A binder for this site on a tetratricopeptide repeat (TPR) protein from Quisquiliibacterium transsilvanicum faces a mixed chemical problem. Prolines, leucines and tyrosines offer nonpolar surface, but they lie among many arginines and a few acidic side chains. Covering the nonpolar patches means approaching those charges, which are costly to strip of water unless they find a partner.

The target sequence is: MATMLGLPSMVSAVATNPNVKPNEWRLLPPHCMYVEGGPLRFKDPETTRRLWASDPAWTGMHHYCWAIVQEFRTFSAQVSRSHAEAVLRAAIQNLDYVIERSRPGFIYRADMFVRKARIQARLGQYLQAATTARQLIAESPELAEGYFALADVQIKAGRPDQARETLAKGDEAVKDAERFGTLKKQLDLR

The starting binder, a nanobody numbered sequentially along its chain, is: EVQLVESGGGLVQPGGSLRLSCAASGFIISIFIMAWFRQAPGKEREGVSGIWPAADDTYYADSVKGRFTISSDNAKNTVYLQMNSLRPEDTAVYYCARAFIYYGGTLSESQYDYWGKGTLVTVSS

This is the structural model for those sequences.
Amino acid sequence: MATMLGLPSMVSAVATNPNVKPNEWRLLPPHCMYVEGGPLRFKDPETTRRLWASDPAWTGMHHYCWAIVQEFRTFSAQVSRSHAEAVLRAAIQNLDYVIERSRPGFIYRADMFVRKARIQARLGQYLQAATTARQLIAESPELAEGYFALADVQIKAGRPDQARETLAKGDEAVKDAERFGTLKKQLDLR
Amino acid sequence: EVQLVESGGGLVQPGGSLRLSCAASGFIISIFIMAWFRQAPGKEREGVSGIWPAADDTYYADSVKGRFTISSDNAKNTVYLQMNSLRPEDTAVYYCARAFIYYGGTLSESQYDYWGKGTLVTVSS
């Protein structure tokens, strides 16, 4: 809760629920149609039932979709830097919520970590972003996503030598070499 | 566990038609973007067509618009590519792919996390 006279609440906490607009649902990953508040949750109840039965994290997955919308909105030129930063902090809160309620092996968990690390890096929180990526590597060392996220953070922090070391470790550990190669193409590393 | 199996490729004359199928297992296609890519000899793999089955939205590369139609049968967990008015330049290995995260409707290869082994289409006299 905001303090009664505290300055932190005067910086204006952005609501965790961004109230996804009707035209924004098509900008979100397809599974977001079926989360709490999603447009197909009740209109396709059989698919919803199958998804929600498949993993307990589904009851909180609207927070993941909320974080995606929030990150997307911050790329508008009309959004001030200070407002974008407040929205990004709310997006991290949403990701933390759903990460806490998911388990290693949940299909969306790796992307939750990647997105959190990217957002932390945009806020200049490079140590925290690297920690987030390393947590994913530690729990799932065979997945490309953790090495990609860590290398991306290291590049943005001005440490391309570290990023090359990270990618070399990924080359040895990742099972899906083609996927890792595809992700590496997204990195700004020469 | 995730598998994408393409079928329906073959030899066809210019102006002919083929229908490719992509049978998916290990996931529900409705909660993903599905797409066809192709790779001609000596060329880079390129996006051909995509579908968002839950929204019934379709996307096409400019080179195939009006000739190719992507569709899905969600009950069979299968995606199709109907290819009409085929040309020699459509000769390629056609791959089915699944996009885990959707980033604004592009046929960018980096959005796709699972790939089939491909089916060869040859358009030749």
């Amino acid at each position: 809760m905001a303090t009664m006279l505290g300055l932190p609440s005067m910086v204006s906490a952005v609501a965790t629920n961004p109230n996804v607009k009707p035209n924004e649902w098509r900008l979100l990953p397809p599974h977001c149609m079926y989360v709490e508040g999603g447009p197909l949750r009740f209109k396709d109840p059989e698919t919803t039932r199958r998804l929600w039965a498949s993993d307990p994290a589904w009851t909180g997955m609207h927070h993941y979709c909320w974080a995606i919308v929030q990150e997307f909105r911050t790329f508008s030129a009309q959004v001030s830097r200070s407002h974008a930063e407040a929205v990004l902090r709310a997006a991290i809160q949403n990701l933390d919520y759903v990460i806490e309620r998911s388990r290693p092996g949940f299909i969306y968990r790796a992307d939750m970590f990647v997105r959190k690390a990217r957002i932390q890096a945009r806020l200049g929180q490079y140590l925290q972003a690297a920690t987030t990526a390393r947590q994913l590597i530690a729990e799932s060392p065979e997945l490309a996503e953790g090495y990609f996220a860590l290398a991306d953070v290291q590049i943005k922090a001005g440490r391309p030598d570290q990023a090359r070391e990270t990618l070399a470790k990924g080359d040895e550990a990742v099972k899906d070499a083609e996927r890792f190669g595809t992700l590496k193409k997204q990195l700004d590393l020469r | 566990e995730v598998q994408l199996v393409e079928s329906g490729g073959g030899l066809v004359q210019p102006g002919g038609s083929l229908r490719l199928s992509c049978a998916a297992s290990g996931f529900i296609i409705s909660i993903f973007i599905m797409a066809w890519f192709r790779q001609a000899p000596g060329k880079e793999r390129e996006g051909v067509s995509g579908i968002w089955p839950a929204a019934d939205d379709t996307y096409y590369a400019d080179s195939v618009k009006g000739r190719f139609t992507i569709s899905s049968d969600n009950a069979k967990n299968t995606v199709y590519l109907q290819m009409n008015s085929l040309r020699p330049e459509d000769t390629a290995v056609y791959y089915c792919a699944r996009a885990f995260i959707y980033y604004g409707g592009t046929l960018s290869e980096s959005q796709y996390d699972y790939w089939g082994k491909g089916t060869l289409v040859t358009v030749s006299s």

All structures and all shifts in binding described here come from computation, not experiment. Each design changes the parent, meaning the best binder so far, and is compared with it.

The first design combines F32Y in CDR1 with Y103N in CDR3. The binder's F32 rests against target I107, while Y103 only grazes target D111 and R115. Applied to this binder, the pair is predicted to be highly detrimental to binding. No reliable pose emerges, so the new contacts are unknown. A hydroxyl may be unwelcome beside nonpolar I107, but either change could be responsible.

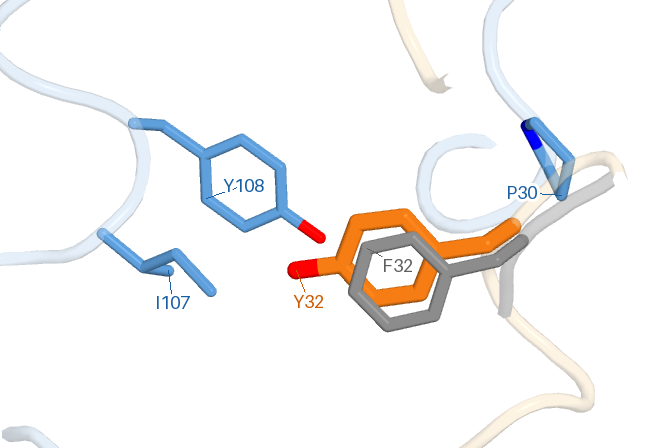
F32Y near target P30, I107 and Y108, with the old side chain gray, the new one orange and target residues blue. Throughout, dashed lines are the polar contacts of just the one model drawn; only those that persist from model to model count as bonds in the text.

Next comes D113Y, at a CDR3 aspartate that lies against target R179. My read on the prediction: probably a loss in affinity. The tyrosine touches target D176 as well as R179, but the salt bridge between the binder's framework R45 and target E178 disappears. The bulky ring may disturb that neighboring charge pair.

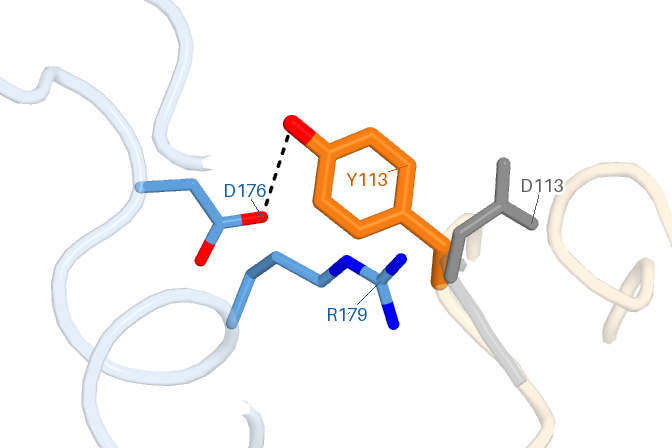
D113Y with target D176 and R179.

I33V and F100K arrive together. In CDR1, I33 contacts target P30, and in CDR3, F100 covers target I107 and Y108. With both changes in place, the binder is predicted to underperform the parent. The pose shifts: V33 has no lasting contact, K100 lies against the like-charged target R179, and the R45 salt bridge is lost, though binder I101 gains target Y108. Lost packing and repulsion could both contribute.

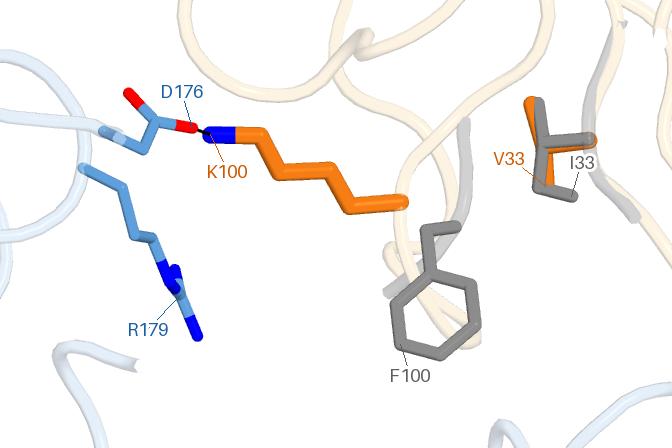
F100K and I33V with target D176 and R179, the old binder overlaid on the new pose.

I28Q alters a CDR1 isoleucine that leans on target R50. Swapping in glutamine is expected to leave a much weaker binder. The model cannot place it with confidence. Since this change stands alone, position 28 evidently matters, perhaps because isoleucine fits against the hydrocarbon stem of the arginine better than a flexible, polar amide does.

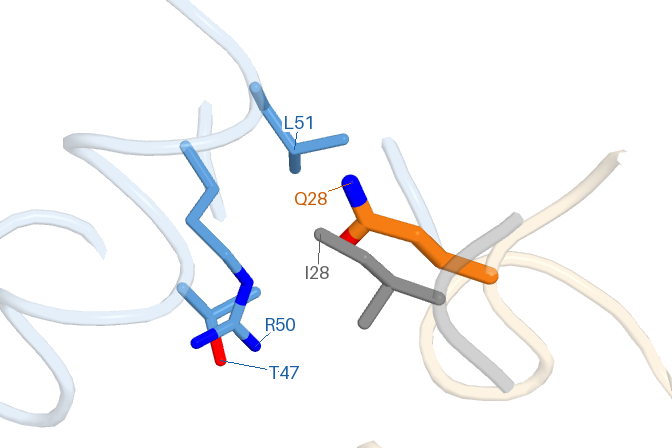
I28Q among target T47, R50 and L51.

The next design pairs F32L with Y102I. F32 is the binder's contact with target I107, and Y102 in CDR3 skims the target stretch from R26 to P30. Together, these changes are predicted to be very harmful to binding. The pose is again uncertain. Both remove an aromatic ring, so flat packing surface may be what is missing, though neither is tested alone.

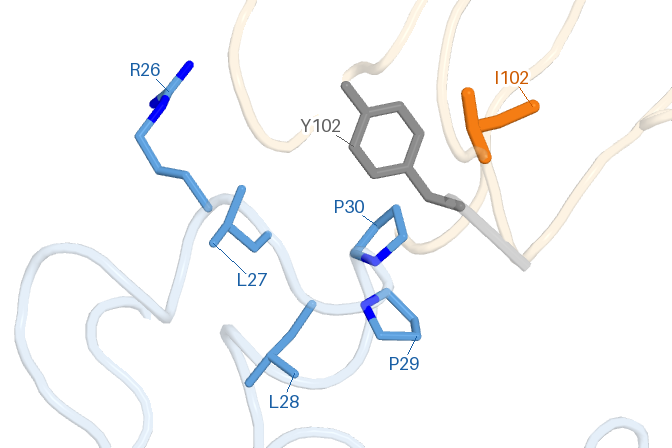
Y102I beside target R26, L27, L28, P29 and P30.

I28V and S30G both trim CDR1, where I28 meets target R50 and S30 lightly brushes target P30 and Y34. Here the computed result points to a probable loss in affinity, with no dependable pose to inspect. Valine may be too short to stand in for isoleucine, and glycine may loosen the loop, but their effects cannot be separated.

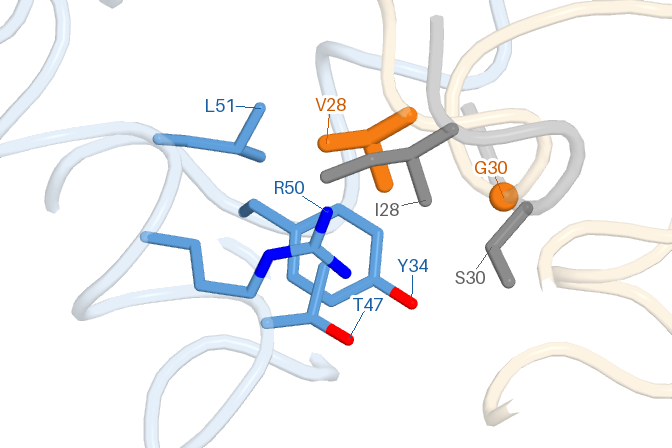
I28V and S30G with target Y34, T47, R50 and L51.

S110D changes a CDR3 serine that touches target Q186 and hydrogen bonds through its backbone to target R179. With aspartate in place, the modelled binder appears to match the parent. D110 makes only glancing contact with target R179, T182 and Q186, while binder I101 picks up target Y108. The gain may offset the loss, or the serine's contacts may be worth little.

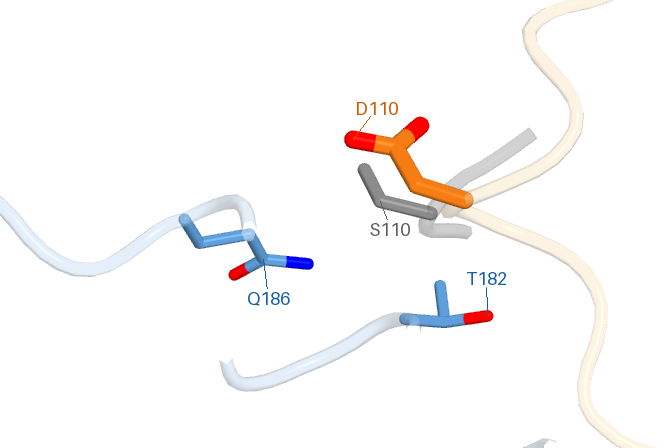
S110D with target T182 and Q186.

I101R puts a positive charge in CDR3, where isoleucine sits against target P29 and D111. Swapping it in should leave an equally good binder, by prediction. The arginine keeps the P29 contact but comes near target R115, a like charge. Its long stem plausibly replaces some of the packing, and it forms no salt bridge with D111.

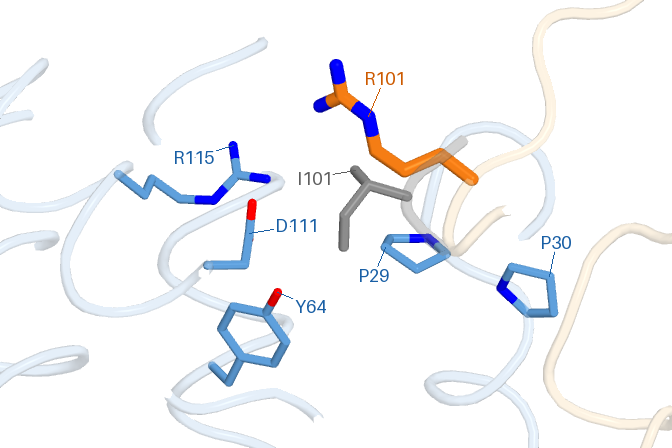
I101R among target P29, P30, Y64, D111 and R115.

Y112L replaces a CDR3 tyrosine that has only marginal contact with target R179. Applied to this binder, it is predicted to be neutral. L112 makes a backbone hydrogen bond to R179. Such a bond needs no particular side chain, and the ring seems to contribute little.

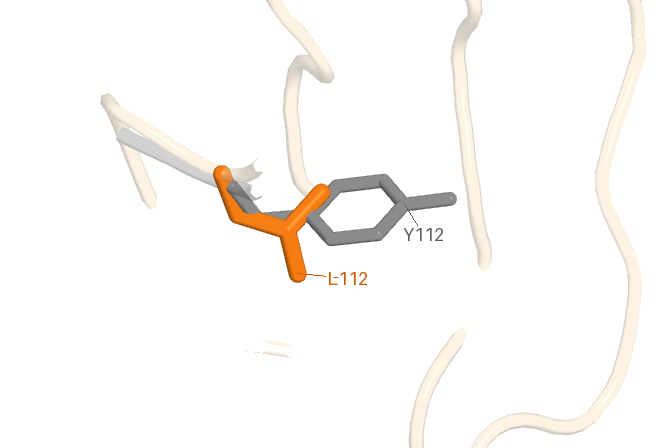
Y112L, with no target residue close enough to draw.

D113N returns to the binder's aspartate beside target R179. My read on this model: probably no real difference in affinity. Asparagine keeps the contact, although binder E109 now lies near the like-charged target E178. Taken with D113Y, this suggests that compact size matters more than negative charge at position 113.

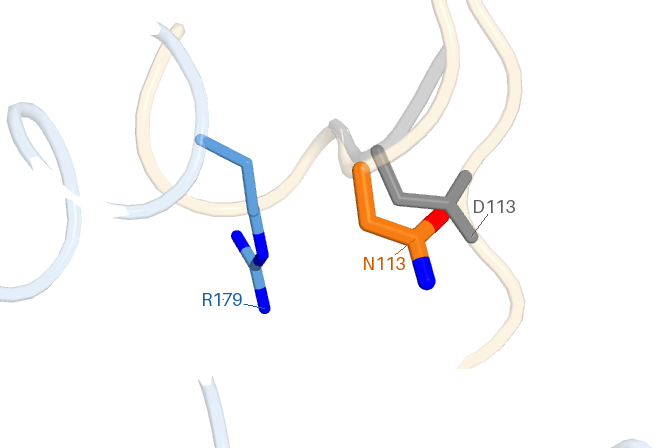
D113N with target R179.

I101V shortens the binder side chain that contacts target P29 and D111. With valine there, predicted binding stays level with the parent's. V101 only just reaches target D111 and R115. Since both a longer and a shorter residue are tolerated, this position probably supplies little of the binding energy.

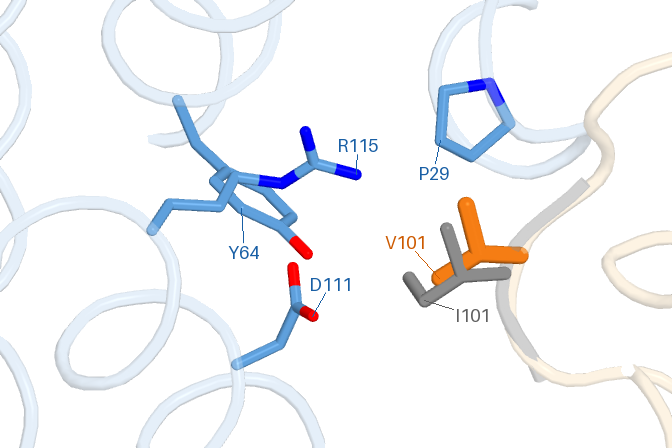
I101V with target P29, Y64, D111 and R115.

S30K lengthens the CDR1 serine that sits at the fringe of target P30 and Y34. Swapping in lysine is expected to give a stronger binder. K30 forms a salt bridge with target D44, and binder F100 gains contact with target D111. The likely reason is reach: lysine can pair with an acid that serine leaves unused. This design becomes the parent, and K30 carries forward.

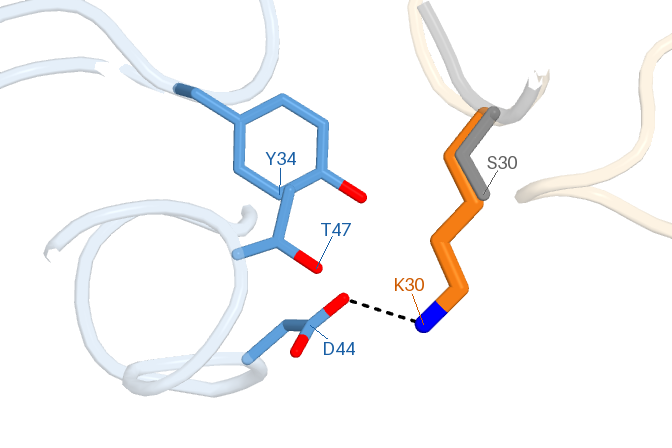
S30K with target Y34, D44 and T47.

E109P alters a CDR3 glutamate that has no persistent contact with the target. On the new parent, it is predicted to be neutral for binding. The proline brushes target T182, and binder Y112 gains a backbone hydrogen bond to target R179. The loop apparently accepts a rigid residue here and has little need of the charge.

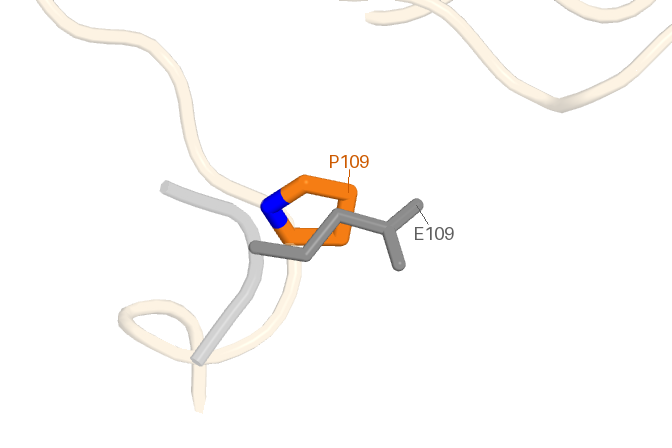
E109P, with no target residue near enough to show.

W52Y shrinks the CDR2 tryptophan that spans target R26, P30 and M33. The computed verdict is a probable drop in affinity. Tyrosine keeps P30 and M33 but loses R26, while binder Y102 settles against target R26 and L27. The smaller ring may fit this surface poorly, though the contacts alone do not settle why.

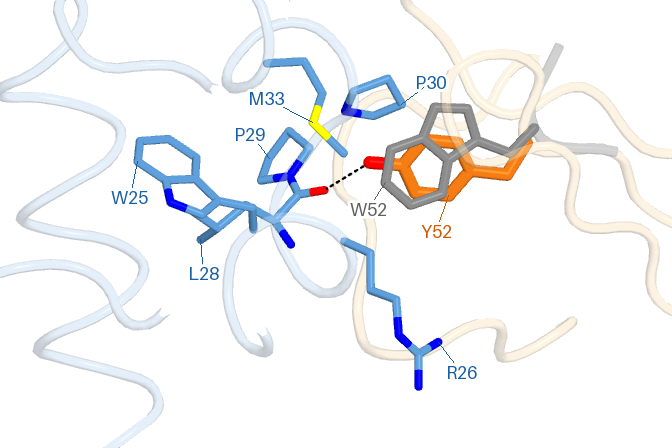
W52Y with target W25, R26, L28, P29, P30 and M33.

W52V cuts much further into the same tryptophan, the binder's link to target R26, P30 and M33. With valine in place, the modelled binder appears to hold even with the parent. V52 touches only P30, binder F100 loses target I107, and Y112 gains its backbone bond to target R179. Lost area therefore cannot by itself explain the tyrosine result, and the contacts leave the difference unexplained.

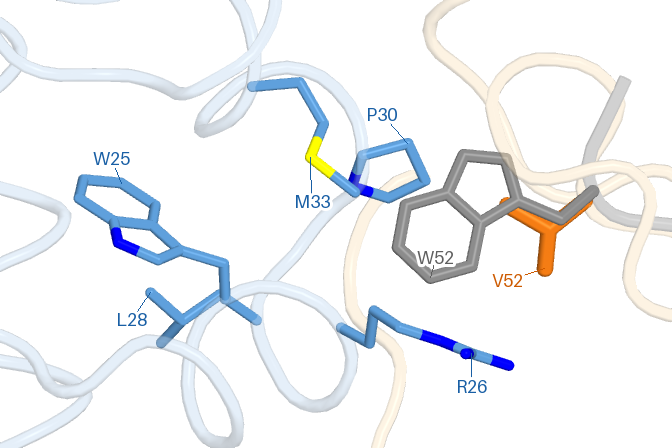
W52V with target W25, R26, L28, P30 and M33.

W52R and F100K exchange two aromatic residues for positive ones. W52 covers target R26, P30 and M33, while F100 contacts target I107, Y108 and D111. Swapping in both is predicted to make the binder stronger. R52 keeps P30 and hydrogen bonds to the backbone of target R26 and L28. K100 retains all three neighbors and forms a salt bridge with D111. Binder D57 loses its salt bridge to target R26, and Y112 gains the backbone bond to R179.

Both new side chains plausibly succeed by packing with their stems and bonding with their tips, but neither can claim the gain alone. F100K sat beside target R179 when paired with I33V, so its value seems to depend on context. This design becomes the parent, carrying K30, R52 and K100.

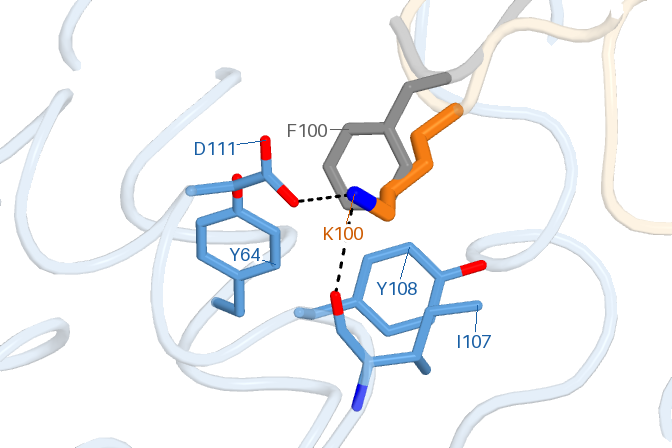
F100K among target Y64, I107, Y108 and D111.

K100Y comes with Y112S, both in CDR3. K100 lies along target I107 and Y108 and pairs with D111, while Y112 bonds through its backbone to target R179. Applied to this parent, the changes are predicted to be detrimental. Y100 keeps only Y108, S112 preserves the backbone bond, and binder R52 adds contact with target R26. The lost salt bridge and packing at position 100 are the likelier cause, since Y112L was tolerated earlier, but serine may contribute.

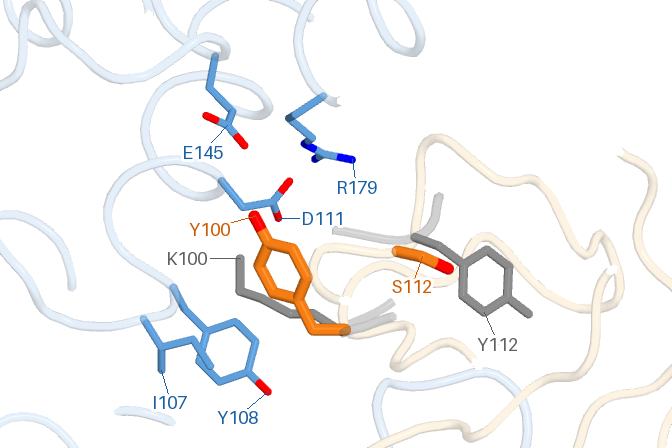
K100Y and Y112S with target I107, Y108, D111, E145 and R179.

Y103D replaces a CDR3 tyrosine that, in this parent, hydrogen bonds to target R115. My read on the prediction: probably no real change in affinity. The aspartate gives up that bond and only grazes target R118. Position 103 seems permissive, which hints that F32Y was the costlier half of the first design, although the parent and the replacement both differ.

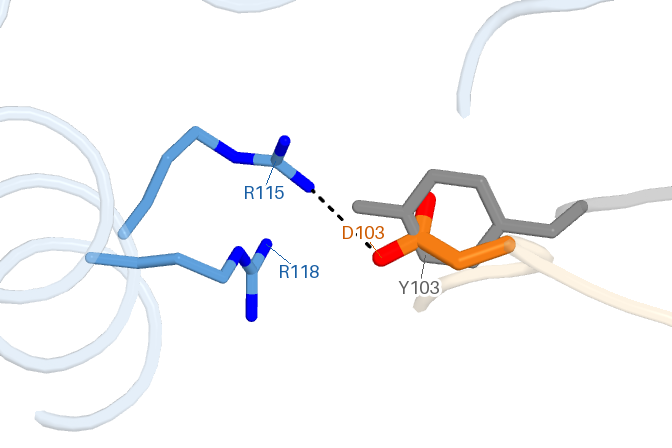
Y103D with target R115 and R118.

The best design overall carries S30K, W52R and F100K. It is predicted to bind far better than the starting nanobody, with a confidently modelled interface.

Its sequence is: EVQLVESGGGLVQPGGSLRLSCAASGFIIKIFIMAWFRQAPGKEREGVSGIRPAADDTYYADSVKGRFTISSDNAKNTVYLQMNSLRPEDTAVYYCARAKIYYGGTLSESQYDYWGKGTLVTVSS

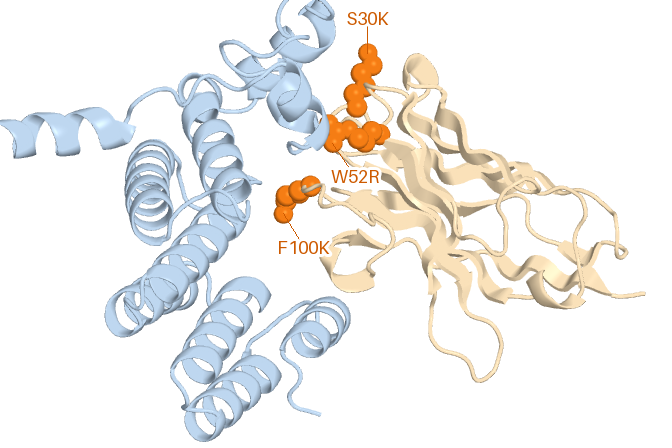
The final complex, with the target pale blue, the binder pale orange and side chains that differ from the start as orange spheres.

Against this target, the predictions favor a nonpolar CDR1 contact surface combined with long positive side chains that each have a partner. On the binder, that means keeping isoleucine at 28 against target R50 and, less certainly, F32 against I107 and I33 against P30. Binder I31, never varied, contacts target H31, Y34 and L51, and framework R45, also untested, pairs with target E178.

The best-isolated gain is lysine at 30, which reaches target D44 and in the final model also hydrogen bonds to T47. Arginine at 52 and lysine at 100 are favored as a pair, the first bonding to the target backbone at R26 and L28, the second pairing with D111. Positive charge without a partner, as at 101, brings no predicted benefit.

Binder positions 101, 103, 109, 110 and 112 tolerate the single changes tried, and 113 appears to prefer a compact side chain. The predictions argue against glutamine at 28 and tyrosine at 52 or 113. On the weaker evidence of paired changes, they also discourage shortening I28 or I33, replacing F32 or Y102, and trading K100 for tyrosine.